Designing a minibinder against methylglyoxal synthase

A tyrosine near the end of the methylglyoxal synthase chain offers both an aromatic face and a hydroxyl to a 74-residue, two-helix binder. The structures and binding effects below, however plausible, are only predictions, not measurements.

Target: MKGQRNIGMVAHDERKEDLLDWVQHNLQALIPHRIFATGTTGGLLRQRFGDLTITPMKSGPLGGDQQLGSMIAEGRLDMLFFLIDPMAPHPHDVDIKALLRLAVLYNIPAAYNRSTADFLITSPFMTGEYIPEIKDYTPYVKRLGAK

Starting binder: SEIERELEREFRKVMEKGFRIFNALMREADEIYEARGGLSRADFRELERALDEAFDELDRELEREFREIERRAQ

The two are predicted to dock like this:
Amino acid sequence: MKGQRNIGMVAHDERKEDLLDWVQHNLQALIPHRIFATGTTGGLLRQRFGDLTITPMKSGPLGGDQQLGSMIAEGRLDMLFFLIDPMAPHPHDVDIKALLRLAVLYNIPAAYNRSTADFLITSPFMTGEYIPEIKDYTPYVKRLGAK
Amino acid sequence: SEIERELEREFRKVMEKGFRIFNALMREADEIYEARGGLSRADFRELERALDEAFDELDRELEREFREIERRAQ
Repeated sequence: MKGQRNIGMVAHDERKEDLLDWVQHNLQALIPHRIFATGTTGGLLRQRFGDLTITPMKSGPLGGDQQLGSMIAEGRLDMLFFLIDPMAPHPHDVDIKALLRLAVLYNIPAAYNRSTADFLITSPFMTGEYIPEIKDYTPYVKRLGAK
Repeated sequence: SEIERELEREFRKVMEKGFRIFNALMREADEIYEARGGLSRADFRELERALDEAFDELDRELEREFREIERRAQ
């Protein structure tokens, strides 16, 4: 659907208030989109923001991340937000790193901090047509085409 | 072009392998979590290392396949 994005949101328990604050600040920009949130954060978002379309992902330590990974691989997720506090003493988020590697491979936009999230949510590509190029074959095609 | 289609086909195989690596990592992390009730800092570092190594190998595989396609087209 043109202009409606499927947005993954990953927040662990210690980051929930940061995510909720960011969502509040960007509520109008988020209303047109579908939000897929991991952990108990999806429930809290639905409870606090009645104007948003939120699907809570599976409970459990890693179940929601597997669902997001499947959505990426199936082409059903358009972007990811990881609202991580960089001052956290030990950000041992193996699920976040794994999802970021998958997002890089599938070339979907991902934010790993609030500043990047702010840039993404204000992009014209949030509402306009955007089809990410998965891989740039130009170097290989250019060399072969020169012959 | 036929070459572009062949490159895309090989890259999609790599994408599927990347997804399988992701799933294997998540299963391993889940198994450790269930066995020990959590992930230690050492568990996290080992999983991260395994993830990085697997994706590095995937990058090398992609490079080999693309070079083979280029060689055949010359």

Mutations are always in the binder, and the residues they touch are the target's. Each round is compared with the baseline, the best design so far.

1. Q: Binder Leu7 packs on target Tyr137, while Leu25 grazes Val94 and Ala98. Does Leu7Phe/Leu25Ile make the modelled association less stable? A: No, it is predicted to become more stable, and both mutations are kept. Phe7 reaches Tyr137, Tyr140 and Val141, while Ile25 only brushes Val94. A ring plausibly covers this aromatic patch better than leucine.

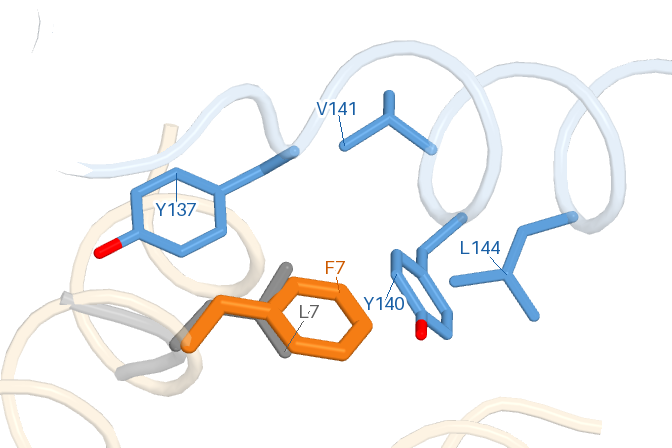
Leu7Phe beside target Tyr137, Tyr140, Val141 and Leu144, with the old side chain gray, the new orange and the target blue. The close-ups each come from a single predicted structure, whose polar contacts are dashed; only those that persist from model to model count as bonds in the text.

2. Q: Phe11 rests on target Leu105, Ile134, Lys135 and Tyr137; Asp30 grazes Leu62. What is the expected outcome of Phe11Glu/Asp30Met? A: Greatly diminished binding is predicted. No reliable pose emerges. A charge beside these largely nonpolar neighbours may be costly, though neither mutation is tested alone.

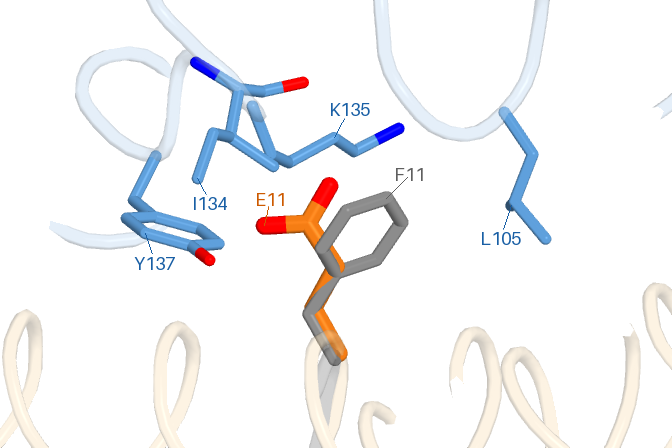
Phe11Glu, overlaid on the earlier pose, with target Leu105, Ile134, Lys135 and Tyr137.

3. Q: Phe66 lies against target Tyr137 and Tyr140; Glu70 pairs with Arg143 and touches Leu144. Would Phe66Met/Glu70Asp be expected to bind less well than the baseline? A: Yes, weaker binding is predicted. Met66 makes no lasting contact, and Asp70 keeps Leu144 but loses the salt bridge, probably being too short.

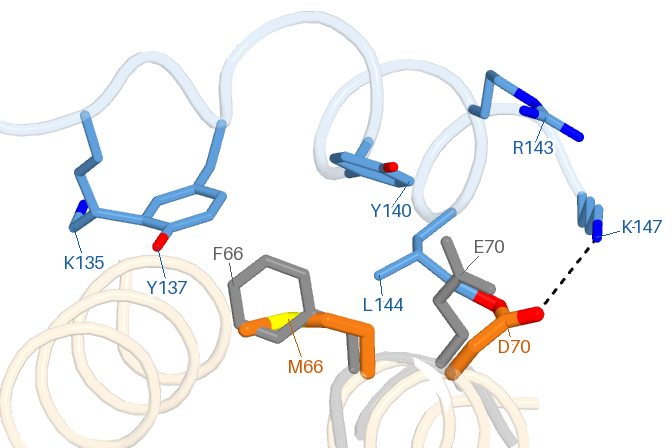
Phe66Met/Glu70Asp near target Tyr137, Tyr140, Arg143 and Leu144.

4. Q: Arg27 skims target Gln66, and Glu70 pairs with Arg143. Does Arg27Ser/Glu70Arg destabilize the predicted association? A: Yes, greatly. Ser27 gains a hydrogen bond to Gln66, but Arg70 loses the salt bridge and may repel Arg143.

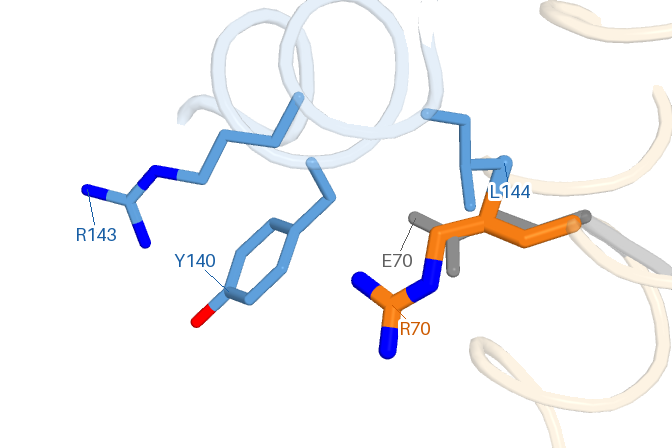
Glu70Arg near target Tyr140, Arg143 and Leu144.

5. Q: Leu51 packs on target Lys97 and Ala98, and Glu70 pairs with Arg143. What is the expected outcome of Leu51Gln/Glu70Val? A: Diminished binding is predicted. Gln51 adds contact with Arg101 and a hydrogen bond to Ala98's backbone, but Val70 cannot form the salt bridge, which may outweigh those gains.

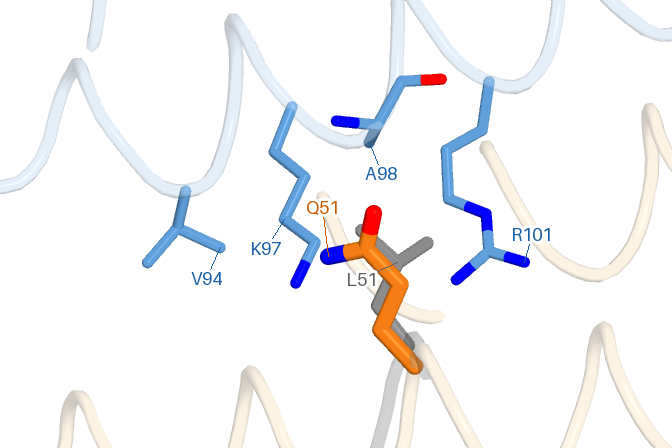
Leu51Gln with target Val94, Lys97, Ala98 and Arg101.

6. Q: Glu4 grazes target Val141, and Phe66 meets Tyr137 and Tyr140. Would weaker binding be expected from Glu4Ser/Phe66Trp? A: Yes, far weaker binding is predicted, and no convincing pose is found. Tryptophan may be too bulky here, although Ser4 could contribute.

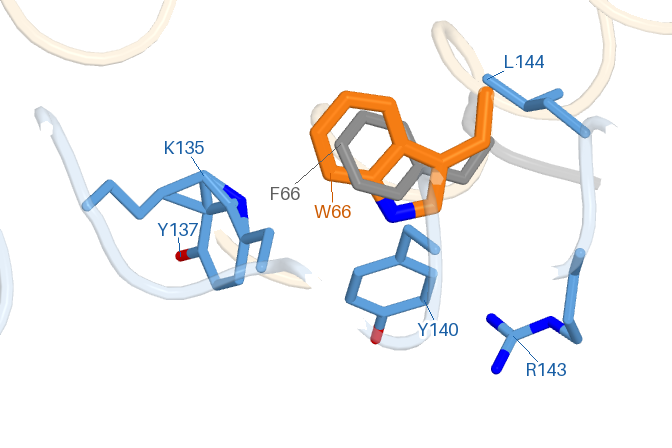
Phe66Trp near target Tyr137, Tyr140, Arg143 and Leu144.

7. Q: Phe7 covers target Tyr137, Tyr140 and Val141; Gly18 lightly touches Leu102 and Leu105. Does Phe7Trp/Gly18Ala make the computed association less stable? A: Yes, much less. Trp7 retains only Val141, Ala18 adds nothing, and Glu70's salt bridge disappears. Either larger side chain might displace the helix.

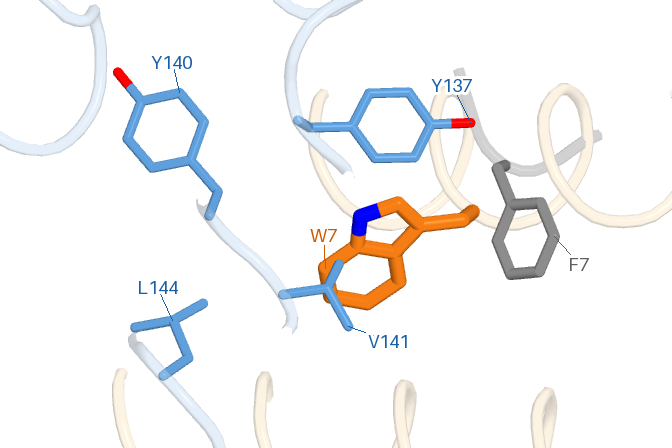
Phe7Trp beside target Tyr137, Tyr140, Val141 and Leu144.

8. Q: Phe11 sits on the target's Leu105/Ile134 patch, Val14 grazes Leu105, and Phe19 covers Gly69, Ser70, Ala73 and Leu102. What is expected of Phe11Trp/Val14Tyr/Phe19Asn? A: Predicted binding is greatly diminished. No dependable pose remains. Crowding near Leu105 and lost nonpolar cover at position 19 are both possible causes.

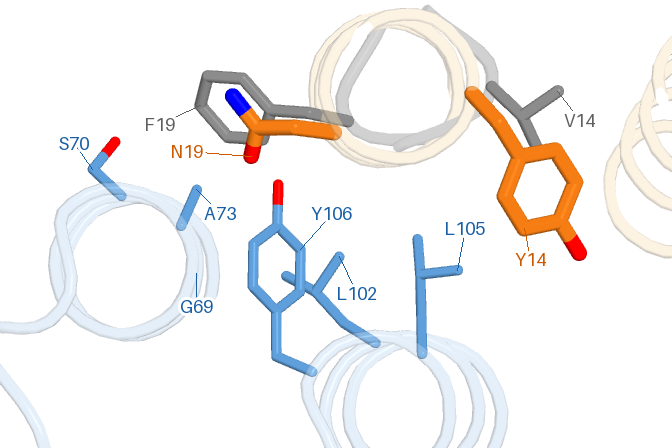
Val14Tyr and Phe19Asn with target Gly69, Ser70, Ala73, Leu102 and Leu105.

9. Q: Phe11 occupies that same patch, Arg41 has no lasting contact, and Glu63 hydrogen-bonds to target Tyr140. Would Phe11Gln/Arg41Glu/Glu63Asp be expected to bind less well? A: No; better binding is predicted, and this becomes the baseline. Gln11 hydrogen-bonds to the backbone of Ile134 and Lys135, Asp63 pairs with Lys135, and Glu41 stays free. A neutral amide can donate hydrogen bonds to this loop, unlike round 2's glutamate, though the credit cannot be apportioned.

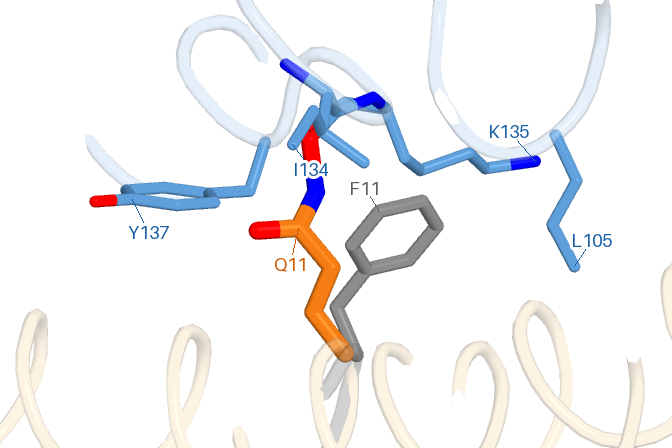
Phe11Gln with target Leu105, Ile134, Lys135 and Tyr137.

10. Q: Ala29 grazes target Leu62 and Val94, and Glu48 leans on Lys97. Does Ala29Ile/Glu48Asp destabilize the modelled association? A: No, it is predicted to become more stable, and both are kept. Ile29 packs on Val94 and Asp95, and Asp48 forms a salt bridge with Lys97; either could help. Gln11's hydrogen bonds shift to target Asp136.

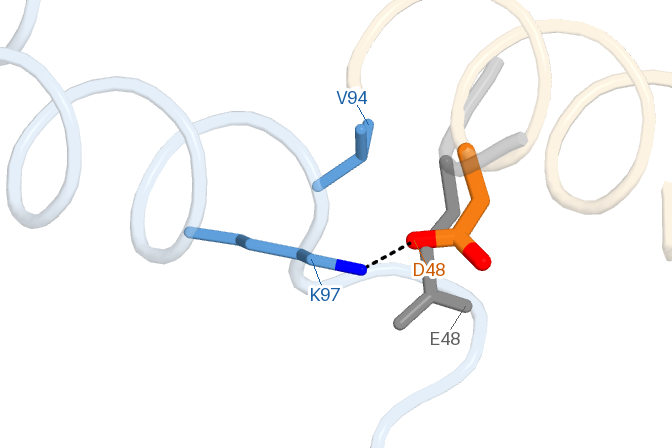
Glu48Asp beside target Val94 and Lys97.

11. Q: Phe44 packs on target His92 and Val94, while binder Leu62 skims Asp136. What is the expected outcome of Phe44Tyr/Leu62Ala? A: Improved binding is predicted, so both carry forward. Tyr44 keeps the same partners and Ala62 makes no lasting contact. Small shifts occur elsewhere, but the contacts do not clearly explain the gain.

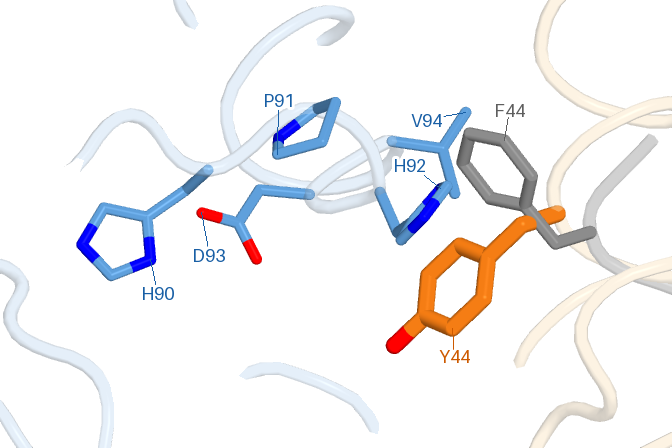
Phe44Tyr beside target His92, Asp93 and Val94.

12. Q: Phe22 nestles among target Gln66, Gly69, Ala98, Leu99 and Leu102; Ile29 touches Val94 and Asp95; Arg67 meets Tyr140 near Arg143. Would weaker binding be expected from Phe22Glu/Ile29Leu/Arg67Glu? A: Yes, far weaker binding is predicted. Glu22 retains only Ala98 and Leu102, and Leu29 loses Val94. Burying a charge probably outweighs any relief of repulsion at position 67.

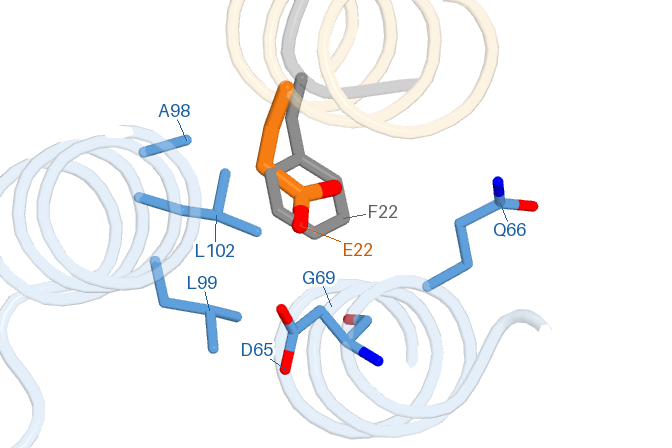
Phe22Glu among target Gln66, Gly69, Ala98, Leu99 and Leu102.

13. Q: Phe7 covers the target's Tyr137 patch, Ile29 touches Val94 and Asp95, and Tyr44 meets His92 and Val94. Does Phe7Leu/Ile29Ala/Tyr44Phe destabilize the predicted association? A: Yes, greatly. Leu7 keeps only Tyr137, Ala29 merely grazes Leu62, Phe44 retains its partners, and Gln11 releases Asp136. Reduced packing is a likely cause.

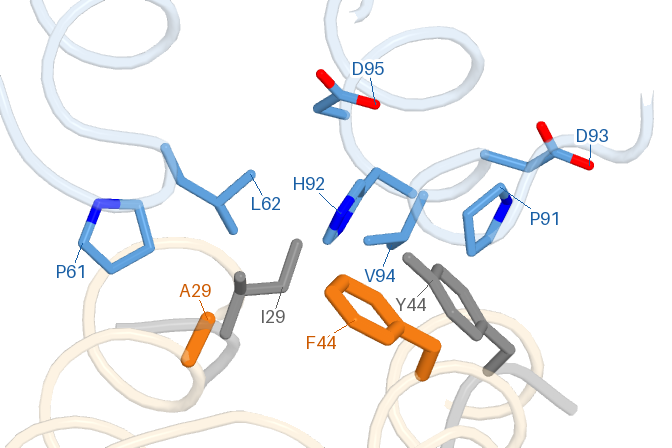
Ile29Ala and Tyr44Phe near target Leu62, His92, Val94 and Asp95.

14. Q: Phe22 fills the target's Ala98/Leu102 pocket, Asp30 grazes Pro61, and Leu47 packs on Val94. What is expected of Phe22Trp/Asp30Leu/Leu47Phe? A: Predicted binding is diminished. Trp22 adds a hydrogen bond to Ala98's backbone and Leu30 reaches Leu62, but Phe47 scarcely meets Val94 and Ile29 loses its packing. The added bulk may prevent close seating.

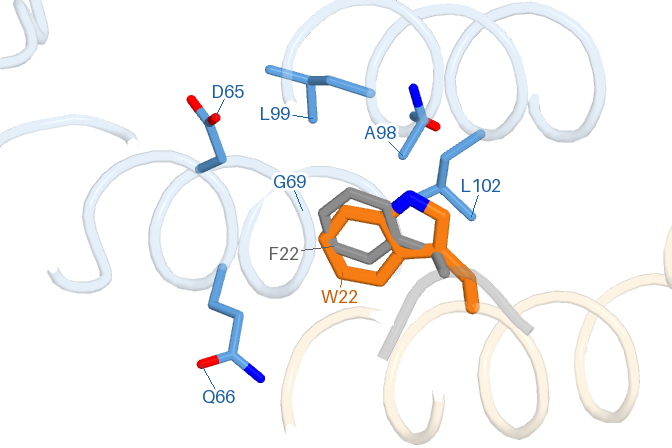
Phe22Trp among target Gln66, Gly69, Ala98, Leu99 and Leu102.

15. Q: Asp30 grazes target Pro61, and Leu51 packs on Lys97 and Ala98. Would Asp30Trp/Leu51Tyr be expected to bind less well? A: Yes, weaker binding is predicted. Trp30 reaches Leu62 and Tyr51 adds Arg101, whose salt bridge passes from binder Asp52 to Asp59. That rearrangement may be costly, but the cause is unclear.

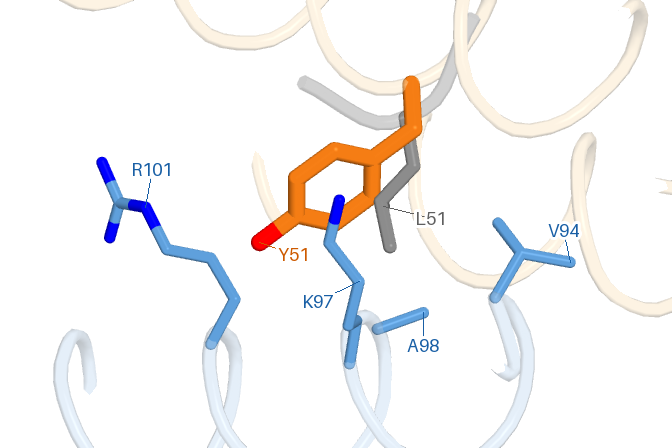
Leu51Tyr with target Val94, Lys97, Ala98 and Arg101.

16. Q: Gln11 hydrogen-bonds to target Asp136, Met15 packs on Leu105, Tyr106 and Ile134, and Asp30 grazes Pro61. Does Gln11Phe/Met15Arg/Asp30Arg destabilize the computed association? A: Yes. Arg15 and Arg30 gain hydrogen bonds to Leu105's backbone and Gln66, respectively. However, Phe11 forfeits the Asp136 bonds and both it and Arg15 lose Ile134, suggesting that the grip on this loop matters.

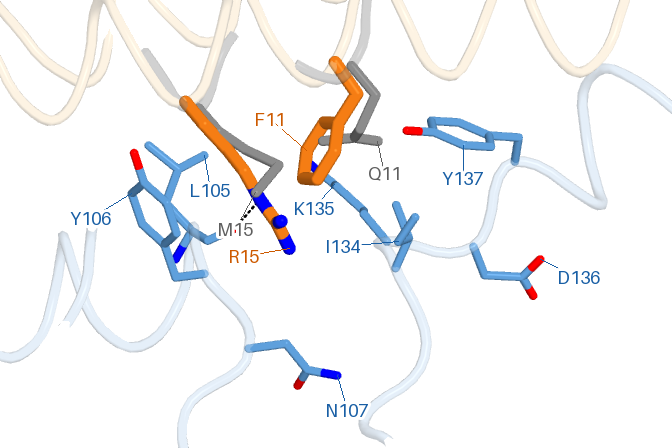
Gln11Phe and Met15Arg near target Leu105, Tyr106, Ile134, Asp136 and Tyr137.

The best design comes from round 11 and also carries the mutations of rounds 1, 9 and 10. It is predicted to bind far better than the start, with a confidently modelled interface.

Final binder: SEIEREFEREQRKVMEKGFRIFNAIMREIDEIYEARGGLSEADYRELDRALDEAFDELDREADREFREIERRAQ

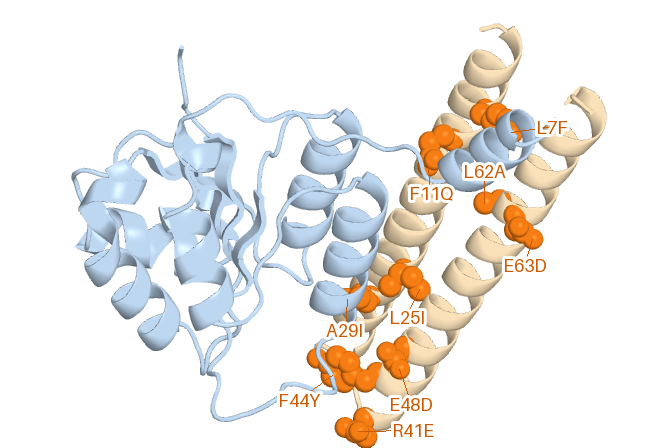
The final complex, with the target pale blue, the binder pale orange and side chains differing from the start as orange spheres.

What does this target want? Because mutations came in groups, individual preferences are inferences. The predictions favor phenylalanine at binder positions 7 and 66 against target Tyr137 and Tyr140, and at 19 and 22 around Leu102. They favor nonpolar Met15 by Tyr106, Leu51 on Ala98, and Ile29, Tyr44 and Leu47 around Val94. Polar anchors complete the interface: neutral Gln11 for the Ile134–Asp136 loop, Asp48 and Asp52 for Lys97 and Arg101, and the longer Glu70 for Arg143.

The predictions disfavor tryptophan at the aromatic positions tried, negative charge at 11 or 22, and giving up Glu70's salt bridge. An extra hydrogen bond is not enough when packing or charge pairing is lost elsewhere.